The target is a type II toxin-antitoxin system RelE/ParE family toxin from Actinomycetes.

Target sequence: MTYEIVWSDGAIDHLAALNERHPEAAALITAGVYDLAANPRPANASRLGGSDVYRLLLGYYRVLYEVQDKTVTVDVLSVGRSDRAR

Starting nanobody, numbered sequentially along the chain: EVQLVESGGGLVQPGGSLRLSCAASGRTSKFALMAWYRQAPGKGRELVAGIVGFGIKNYADSVKGRFTISRDNAKNTLYLQMNSLRPEDTAVYYCAASTTIRVADGPFSESNFDYWGQGTLVTVSS

Here is the predicted structure of the unmutated complex.
């Protein structure tokens, strides 16, 4: 079973801004998010506060996303730096 | 309503270059998946190049090393740089896009694209 991946406009903007300065990081993040289609809850992700929102860690960056199992969808919410892991 | 509009097609000699552009009118959606397809006279439509986000690019074998796909997020525009053009590159070129990435049959199956342009003609002839 594979999840559809929906990128919010905000998350695309974050990724595009990152690509301007660090294209290798943008490529890494693109690939990491793509892999969520096959496994929406990988070892490098943690659930936030008992919600359906997850934080995927990729080096110095993190991706916030939501897993919707009923619609088999991952909603990518934001991309940013992981200043302090929580 | 979002509409994709291609431009940059035309007549060019073998060995020449063209740059195709695809702009989204409406400007209310940003796309996670974009691609160029082409359809030669009497043939089916085929993938030329596709891009997932800003990192995963795929090229048809017939265009690898000659064509480069890129995008400008600020302008919501997709580009195809076509170098070393050959007569067999003659086709109508279509822009396609989606906000959703579907991976079961690969990201660049035609059914994965929600939006299509009307096409721009590229003719490569002596």
């Amino acid at each position: 079973m594979t999840y559809e991946i929906v990128w919010s406009d905000g998350a695309i903007d974050h990724l595009a801004a990152l690509n301007e300065r660090h294209p290798e990081a943008a490529a890494l993040i693109t690939a990491g998010v793509y892999d969520l289609a096959a496994n929406p809850r990988p070892a490098n992700a943690s659930r936030l506060g008992g919600s359906d929102v997850y934080r995927l860690l990729l080096g110095y960056y993190r991706v916030l996303y939501e897993v919707q199992d009923k619609t088999v969808t991952v909603d990518v919410l934001s991309v940013g730096r992981s200043d302090r892991a929580r | 309503e979002v509409q994709l509009v291609e431009s940059g097609g035309g007549l060019v000699q073998p060995g020449g270059s063209l740059r195709l552009s695809c702009a989204a009118s409406g400007r209310t959606s940003k796309f996670a998946l974009m691609a160029w397809y082409r359809q030669a006279p009497g043939k089916g439509r085929e993938l030329v190049a596709g891009i997932v986000g800003f990192g995963i690019k795929n090229y048809a074998d017939s265009v690898k090393g000659r064509f480069t796909i890129s995008r400008d997020n600020a302008k919501n525009t997709l580009y195809l740089q076509m170098n070393s053009l050959r007569p067999e590159d003659t086709a109508v070129y279509y822009c396609a896009a989606s906000t959703t990435i579907r991976v079961a049959d690969g990201p660049f199956s035609e059914s994965n694209f929600d939006y299509w342009g009307q096409g721009t003609l590229v003719t490569v002839s002596s």

Every structure and every effect on binding described here is a computed prediction, not a measurement.

## Variant 1: position 107

The first substitution changes proline 107 to phenylalanine in the binder's CDR3, where the proline rests against the target's Tyr34. The variant ranks far worse than the starting design, which remains the current lead. No reliable binding arrangement emerges, so there are no new contacts to inspect. The larger ring may not fit, or the loop may depend on proline's rigidity.

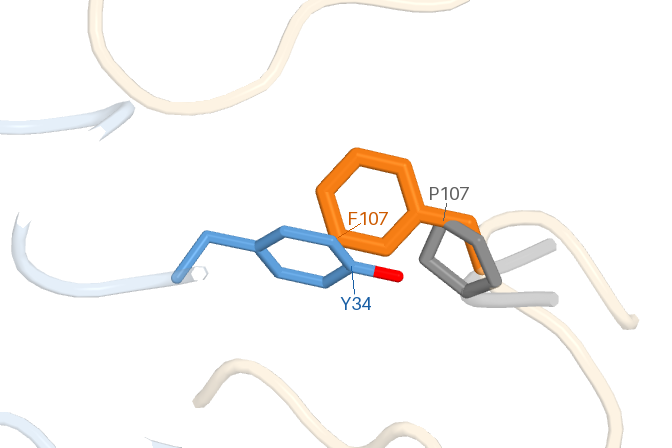
Proline 107 to phenylalanine beside target Tyr34, with the old side chain in gray, the new one in orange and target residues in blue. Dashes in these pictures mark polar contacts in a single prediction; the text follows the consensus of the predictions, so the two can differ.

## Variant 2: position 54

In CDR2, changing phenylalanine 54 to tyrosine adds a hydroxyl to a ring that lies on Leu15, Ala16 and Asn19 of a target helix. The modelled interaction is essentially unchanged, and the substitution is not kept. Tyr54 touches the same residues, which suggests that the shared ring does the work and the hydroxyl adds little.

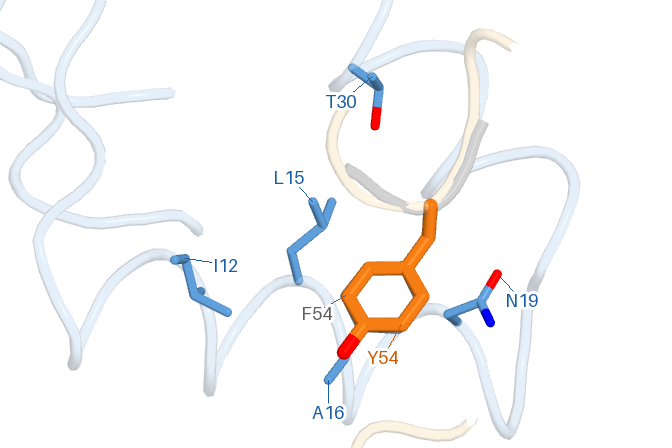
Phenylalanine 54 to tyrosine, with target Ile12, Leu15, Ala16, Asn19 and Thr30.

## Variant 3: positions 100 and 107

Two CDR3 substitutions come together: threonine 100 to arginine and proline 107 to glutamate. The threonine sits against Glu4 and Val6 on a target strand, and the proline against target Tyr34. The modelled interface deteriorates, so both are dropped.

Arg100 forms a salt bridge with Glu4 and still touches Val6, while Glu107 contacts Tyr34 and hydrogen-bonds to it. These apparently favorable contacts do not explain the loss, and neither substitution can be blamed individually.

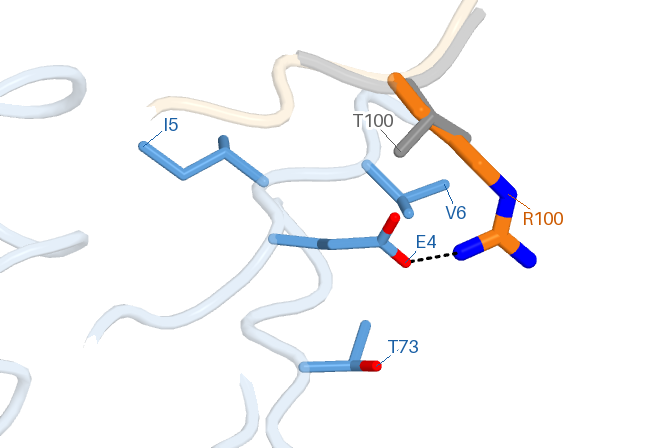
Threonine 100 to arginine, with target Glu4, Ile5, Val6 and Thr73.

## Variant 4: position 54

Changing phenylalanine 54 to leucine puts a smaller, branched side chain where the binder's ring meets target Leu15, Ala16 and Asn19. This variant is predicted to bind far more weakly than the current lead. It cannot be placed on the target with confidence. Hydrophobicity alone seems insufficient here, perhaps because a flat ring covers the helix surface better.

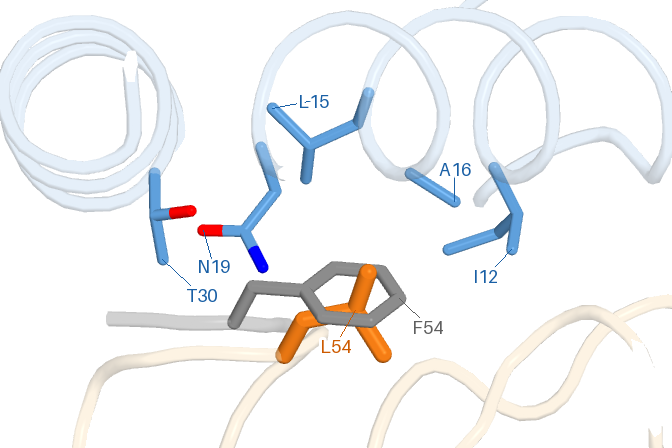
Phenylalanine 54 to leucine, overlaid on the earlier design's pose, with target Ile12, Leu15, Ala16, Asn19 and Thr30.

## Variant 5: positions 30 and 55

This variant combines lysine 30 to arginine in CDR1 with glycine 55 to tryptophan in CDR2. The lysine lies along target Asp9 and Ile12, with a backbone hydrogen bond to Asp9 and a salt bridge to Asp13. The glycine only grazes target Ala27 and Thr30.

The pair ranks far worse and yields no dependable pose. Arginine preserves the charge, so crowding by tryptophan is the more obvious suspect, but the two effects are not separated.

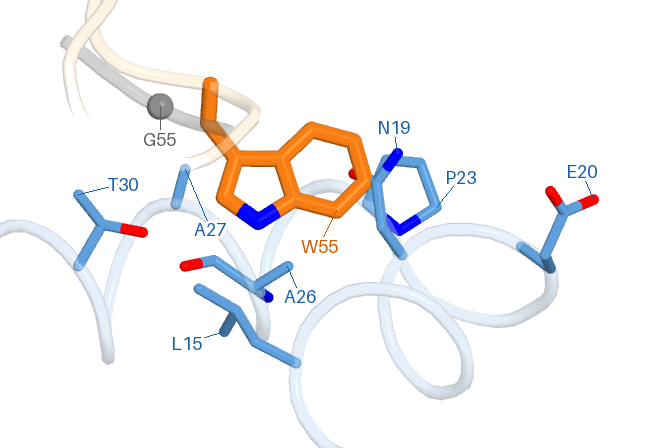
Glycine 55 to tryptophan, overlaid on the earlier design's pose, with target residues including Leu15, Asn19, Ala27 and Thr30.

## Variant 6: position 101

Next comes isoleucine 101 to arginine in CDR3. The isoleucine's backbone hydrogen-bonds to that of target Ile5, and the residue also leans on target Tyr34. The modelled interaction gets much weaker, and no convincing complex is predicted. A plausible reason is that a long, charged side chain is costly to accommodate in a spot suited to a nonpolar one.

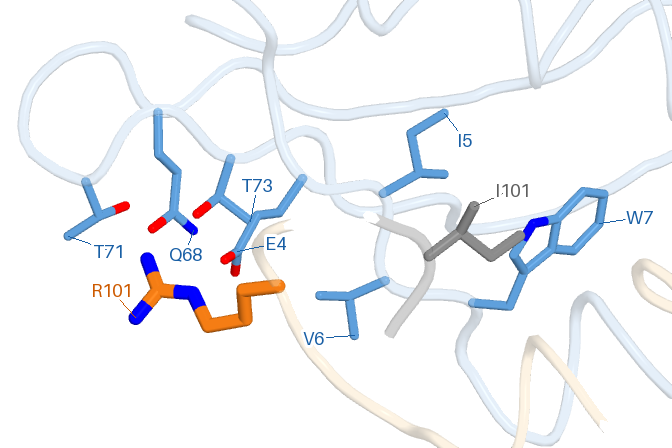
Isoleucine 101 to arginine, overlaid on the earlier design's pose, with target residues including Glu4, Ile5, Val6 and Trp7.

## Variant 7: position 53

Changing glycine 53 to leucine adds a side chain at a CDR2 position that only brushes target Leu15 and Thr30. The modelled interface improves greatly, and this variant becomes the current lead.

Leu53 nestles against the target's Trp7, Leu15 and Thr30, and the neighboring binder residue Phe54 gains contact with target Ile12. The leucine probably fills a largely hydrophobic hollow that glycine leaves empty, burying nonpolar surface on both partners.

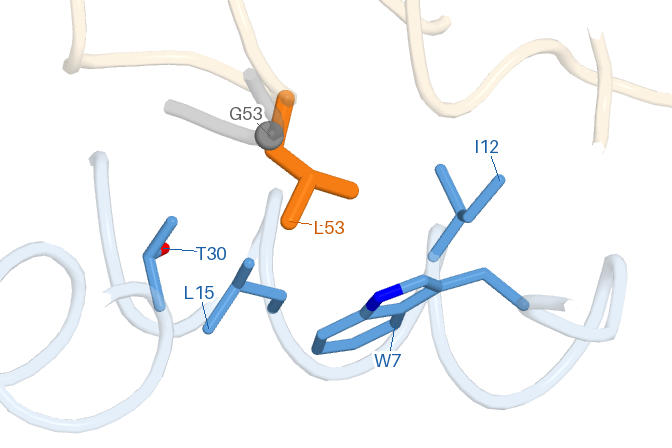
Glycine 53 to leucine, with target Trp7, Ile12, Leu15 and Thr30.

## Variant 8: position 29

With Leu53 in place, the substitution is serine 29 to tyrosine, at a CDR1 position in marginal contact with target Asp9. The variant ranks about level with the current lead and is not adopted. Tyr29 likewise only skims Asp9, so the added bulk apparently finds no surface to cover.

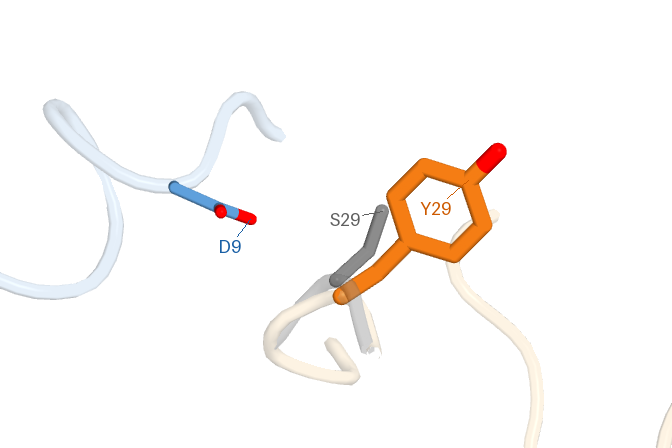
Serine 29 to tyrosine, with target Asp9.

## Variant 9: positions 57 and 106

Here lysine 57 to threonine in CDR2 accompanies glycine 106 to alanine in CDR3. Neither original residue touches the target consistently. Predicted binding is weaker, and the current lead stands.

The new residues make no lasting contact either, but the binder's Pro107 loses its hold on target Tyr34. Alanine allows fewer backbone conformations than glycine and might shift the adjacent proline, although an effect from position 57 cannot be excluded.

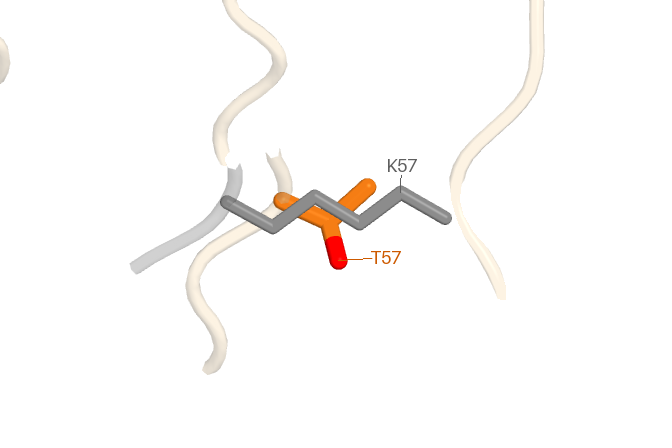
Lysine 57 to threonine, with no target residue near enough to be drawn.

## Variant 10: position 101

Changing isoleucine 101 to threonine puts a smaller, polar residue where the binder pairs with the backbone of target Ile5 and touches Tyr34. The modelled interface deteriorates sharply.

Thr101 keeps the backbone pairing and adds a hydrogen bond to the Ile5 backbone, and binder Thr100 gains one to target Glu4. However, position 101 no longer rests on Tyr34. The new bonds probably fail to repay the lost nonpolar packing, since polar groups must give up bonds to water to form them.

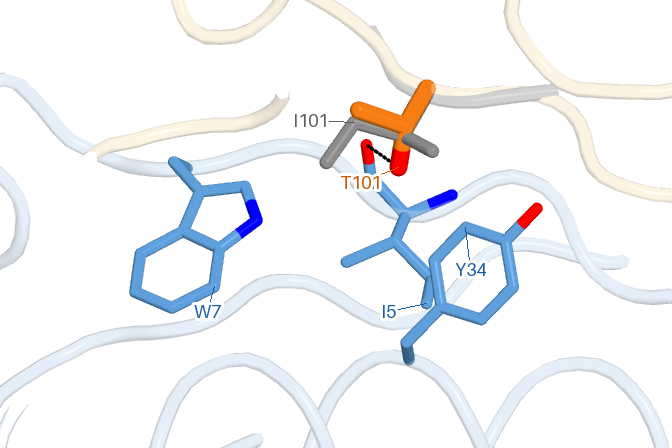
Isoleucine 101 to threonine, with target Ile5, Trp7 and Tyr34.

## Variant 11: position 101

The substitution isoleucine 101 to leucine alters only the branching of the binder side chain beside target Ile5 and Tyr34. Predicted binding holds steady, and isoleucine stays in the current lead. Leu101 retains the backbone hydrogen bond and settles against Ile5 instead of Tyr34. Taken with arginine and threonine, this suggests that a hydrophobic side chain of this size matters more than the particular residue it touches.

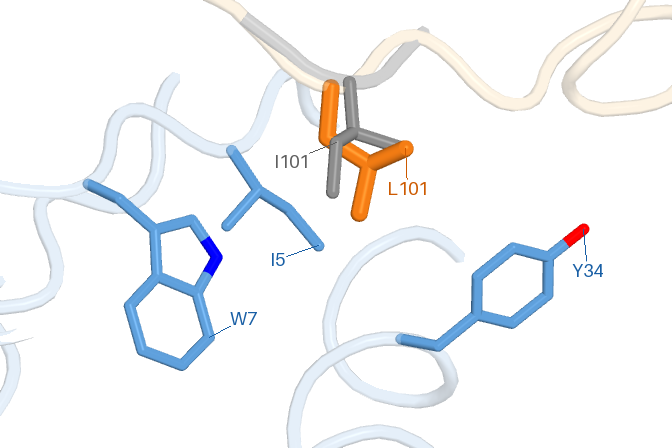
Isoleucine 101 to leucine, with target Ile5, Trp7 and Tyr34.

## Variant 12: positions 54 and 103

Phenylalanine 54 to tyrosine is now paired with valine 103 to methionine in CDR3. The phenylalanine covers target Ile12, Leu15, Ala16 and Asn19, and the valine meets target Thr2, Tyr34 and Ala37. The variant ranks far worse.

Met103 keeps the valine's partners, but Tyr54 loses Ile12, and the binder's framework residue Asn73 loses its hydrogen bond to target Asp13. Tyrosine's neutrality in variant 2 casts suspicion on the longer methionine. That comparison lacks Leu53, however, so tyrosine may also fit less well now.

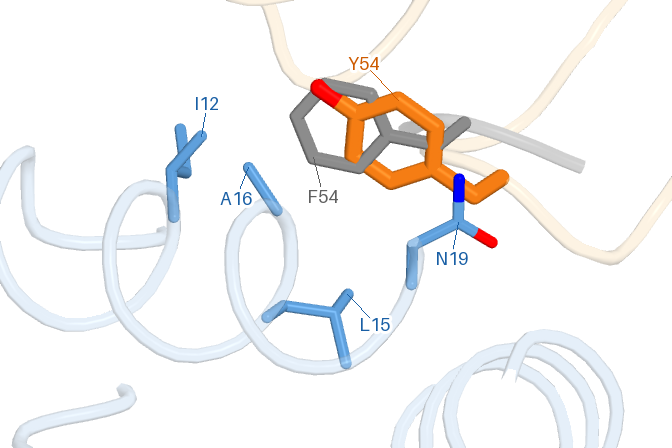
Phenylalanine 54 to tyrosine, with target Ile12, Leu15, Ala16 and Asn19.

## Variant 13: positions 100 and 104

CDR3 receives threonine 100 to valine and alanine 104 to glycine. The threonine lies against target Glu4 and Val6, while the alanine scarcely reaches target Thr2. The modelled interaction gets stronger, and both substitutions join Leu53 in the current lead.

Val100 touches the same strand residues, and Gly104 has no persistent contact. Valine resembles threonine with a methyl in place of the hydroxyl, which may suit Val6 and the nonpolar stem of Glu4. This variant alone cannot divide the credit.

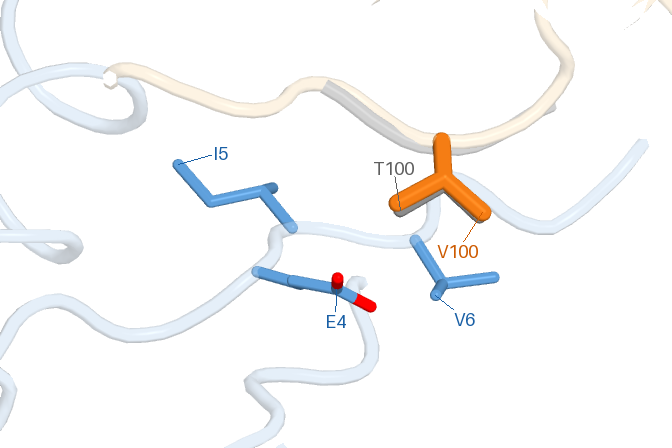
Threonine 100 to valine, with target Glu4, Ile5 and Val6.

## Variant 14: positions 54 and 103

Two binder side chains grow, through phenylalanine 54 to tryptophan and valine 103 to leucine. In the current lead, the phenylalanine contacts target Ile12, Leu15, Ala16 and Asn19, and the valine contacts target Tyr34 and Ala37. The design is predicted to bind much more weakly, and its placement on the target is uncertain. One or both sites may lack room for a larger residue.

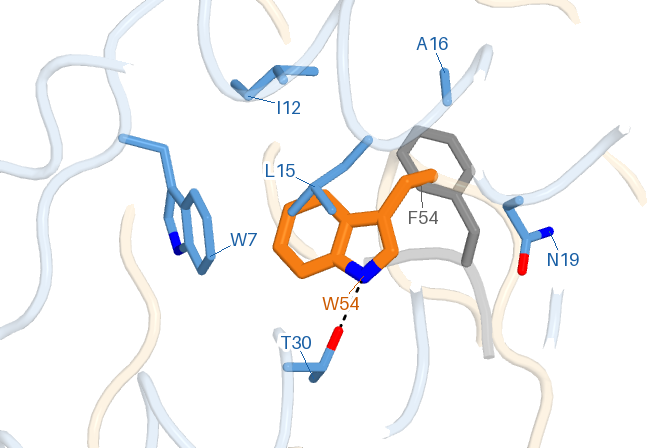
Phenylalanine 54 to tryptophan, with target Trp7, Ile12, Leu15, Ala16, Asn19 and Thr30.

## Variant 15: position 52

Changing valine 52 to alanine shortens a CDR2 side chain that presses on target Thr30. The variant ranks worse, so valine stays. Ala52 hardly reaches Thr30, although binder Ile56 picks up contact with target Tyr34. The valine's methyl groups probably supply packing that this new contact does not replace.

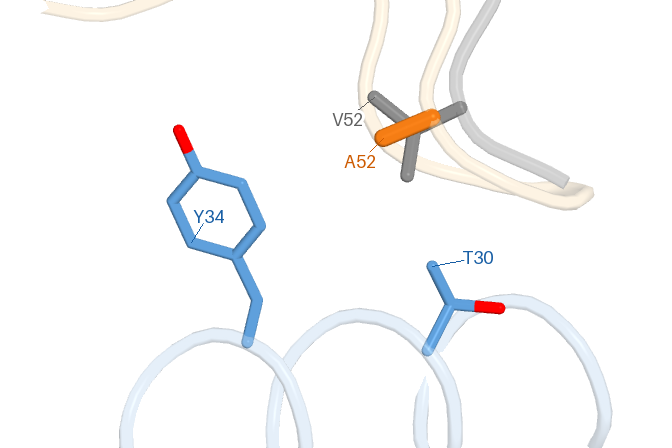
Valine 52 to alanine, with target Thr30 and Tyr34.

## Variant 16: position 111

The substitution serine 111 to aspartate introduces a negative charge at a CDR3 position with no regular target contact. The modelled interface neither improves nor deteriorates appreciably, and the current lead is retained. Asp111 also stays clear of the target, presumably leaving its charge in water.

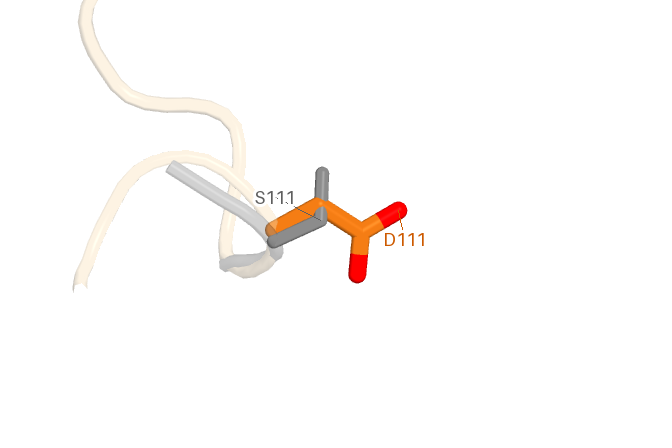
Serine 111 to aspartate, with no target residue near enough to be drawn.

## Variant 17: positions 53 and 100

This variant joins leucine 53 to asparagine with valine 100 to tryptophan. The binder's leucine sits among target Trp7, Ile12, Leu15 and Thr30, and its valine on target Glu4 and Val6. The modelled interaction gets far weaker, and neither substitution is kept.

Asn53 loses Ile12, keeps the other neighbors and hydrogen-bonds to Thr30, while Trp100 reaches only the valine's partners. A polar amide in a hydrophobic hollow is a likely cost, though tryptophan's bulk may contribute too.

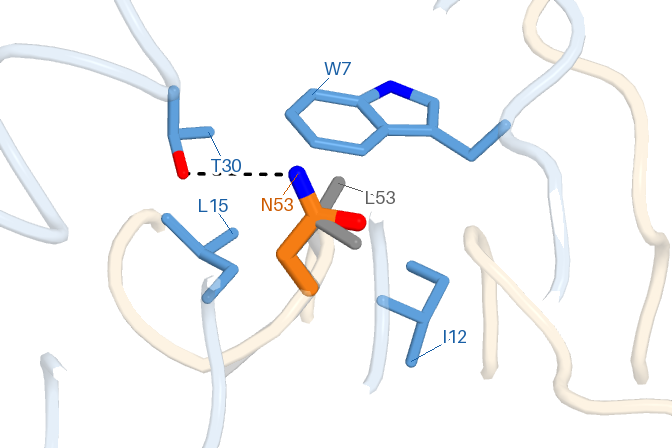
Leucine 53 to asparagine, with target Trp7, Ile12, Leu15 and Thr30.

## Variant 18: position 100

Changing valine 100 to threonine restores the binder's original residue against target Glu4 and Val6 while leaving Gly104 in place. The result ranks worse than the current lead.

Thr100 touches the same residues, but binder Pro107 loses contact with target Tyr34. Because it isolates position 100, this comparison supports a contribution from valine in variant 13, perhaps through better nonpolar packing that also helps seat the loop.

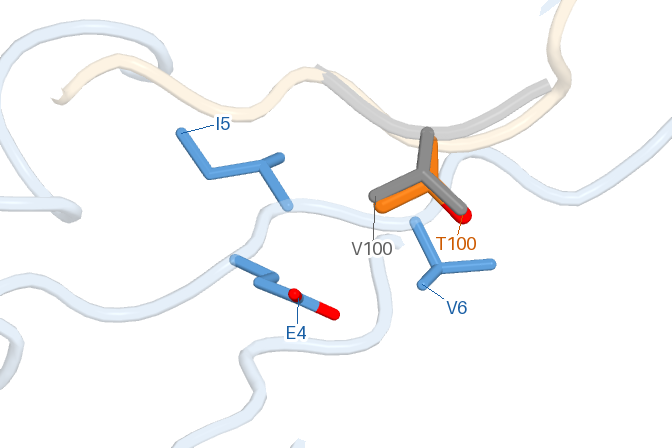
Valine 100 to threonine, with target Glu4, Ile5 and Val6.

## The resulting design

The best design overall is variant 13, carrying glycine 53 to leucine, threonine 100 to valine and alanine 104 to glycine. It ranks far better than the starting nanobody, and its interface is predicted with confidence.

Final sequence: EVQLVESGGGLVQPGGSLRLSCAASGRTSKFALMAWYRQAPGKGRELVAGIVLFGIKNYADSVKGRFTISRDNAKNTLYLQMNSLRPEDTAVYYCAASTVIRVGDGPFSESNFDYWGQGTLVTVSS

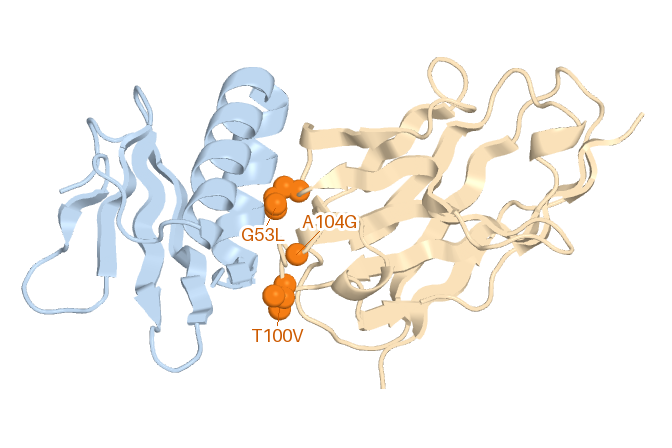
The whole final complex, with the target in pale blue, the binder in pale orange and the side chains that differ from the start as orange spheres.

## What this target wants from a binder

Against the target's helices, the predictions favor a closely fitted hydrophobic CDR2. Binder Leu53 brings the largest gain, reaching target Trp7, Ile12, Leu15 and Thr30. Beside it, position 52 prefers valine to alanine, and position 54 favors a ring of phenylalanine's size, with tyrosine tolerated in the starting design.

Along the target's strand, the predictions favor valine at binder position 100 and isoleucine or leucine at 101, whose backbone pairs with target Ile5. The binder's compact Val103 and Pro107 flank target Tyr34. The modelled complex also retains salt bridges from binder Lys30 to target Asp13 and from binder Arg102 to target Glu4, plus a hydrogen bond from binder Asn73 to Asp13, though none is tested alone.

The predictions argue against polar or charged residues at binder position 101, leucine at 54 and phenylalanine at 107. Extra bulk at 55, 100 or 103, tryptophan at 54 and asparagine at 53 are also suspect, but only on the evidence of paired substitutions. Overall, they favor filling empty hydrophobic space and preserving snug packing over trading it for additional polar bonds.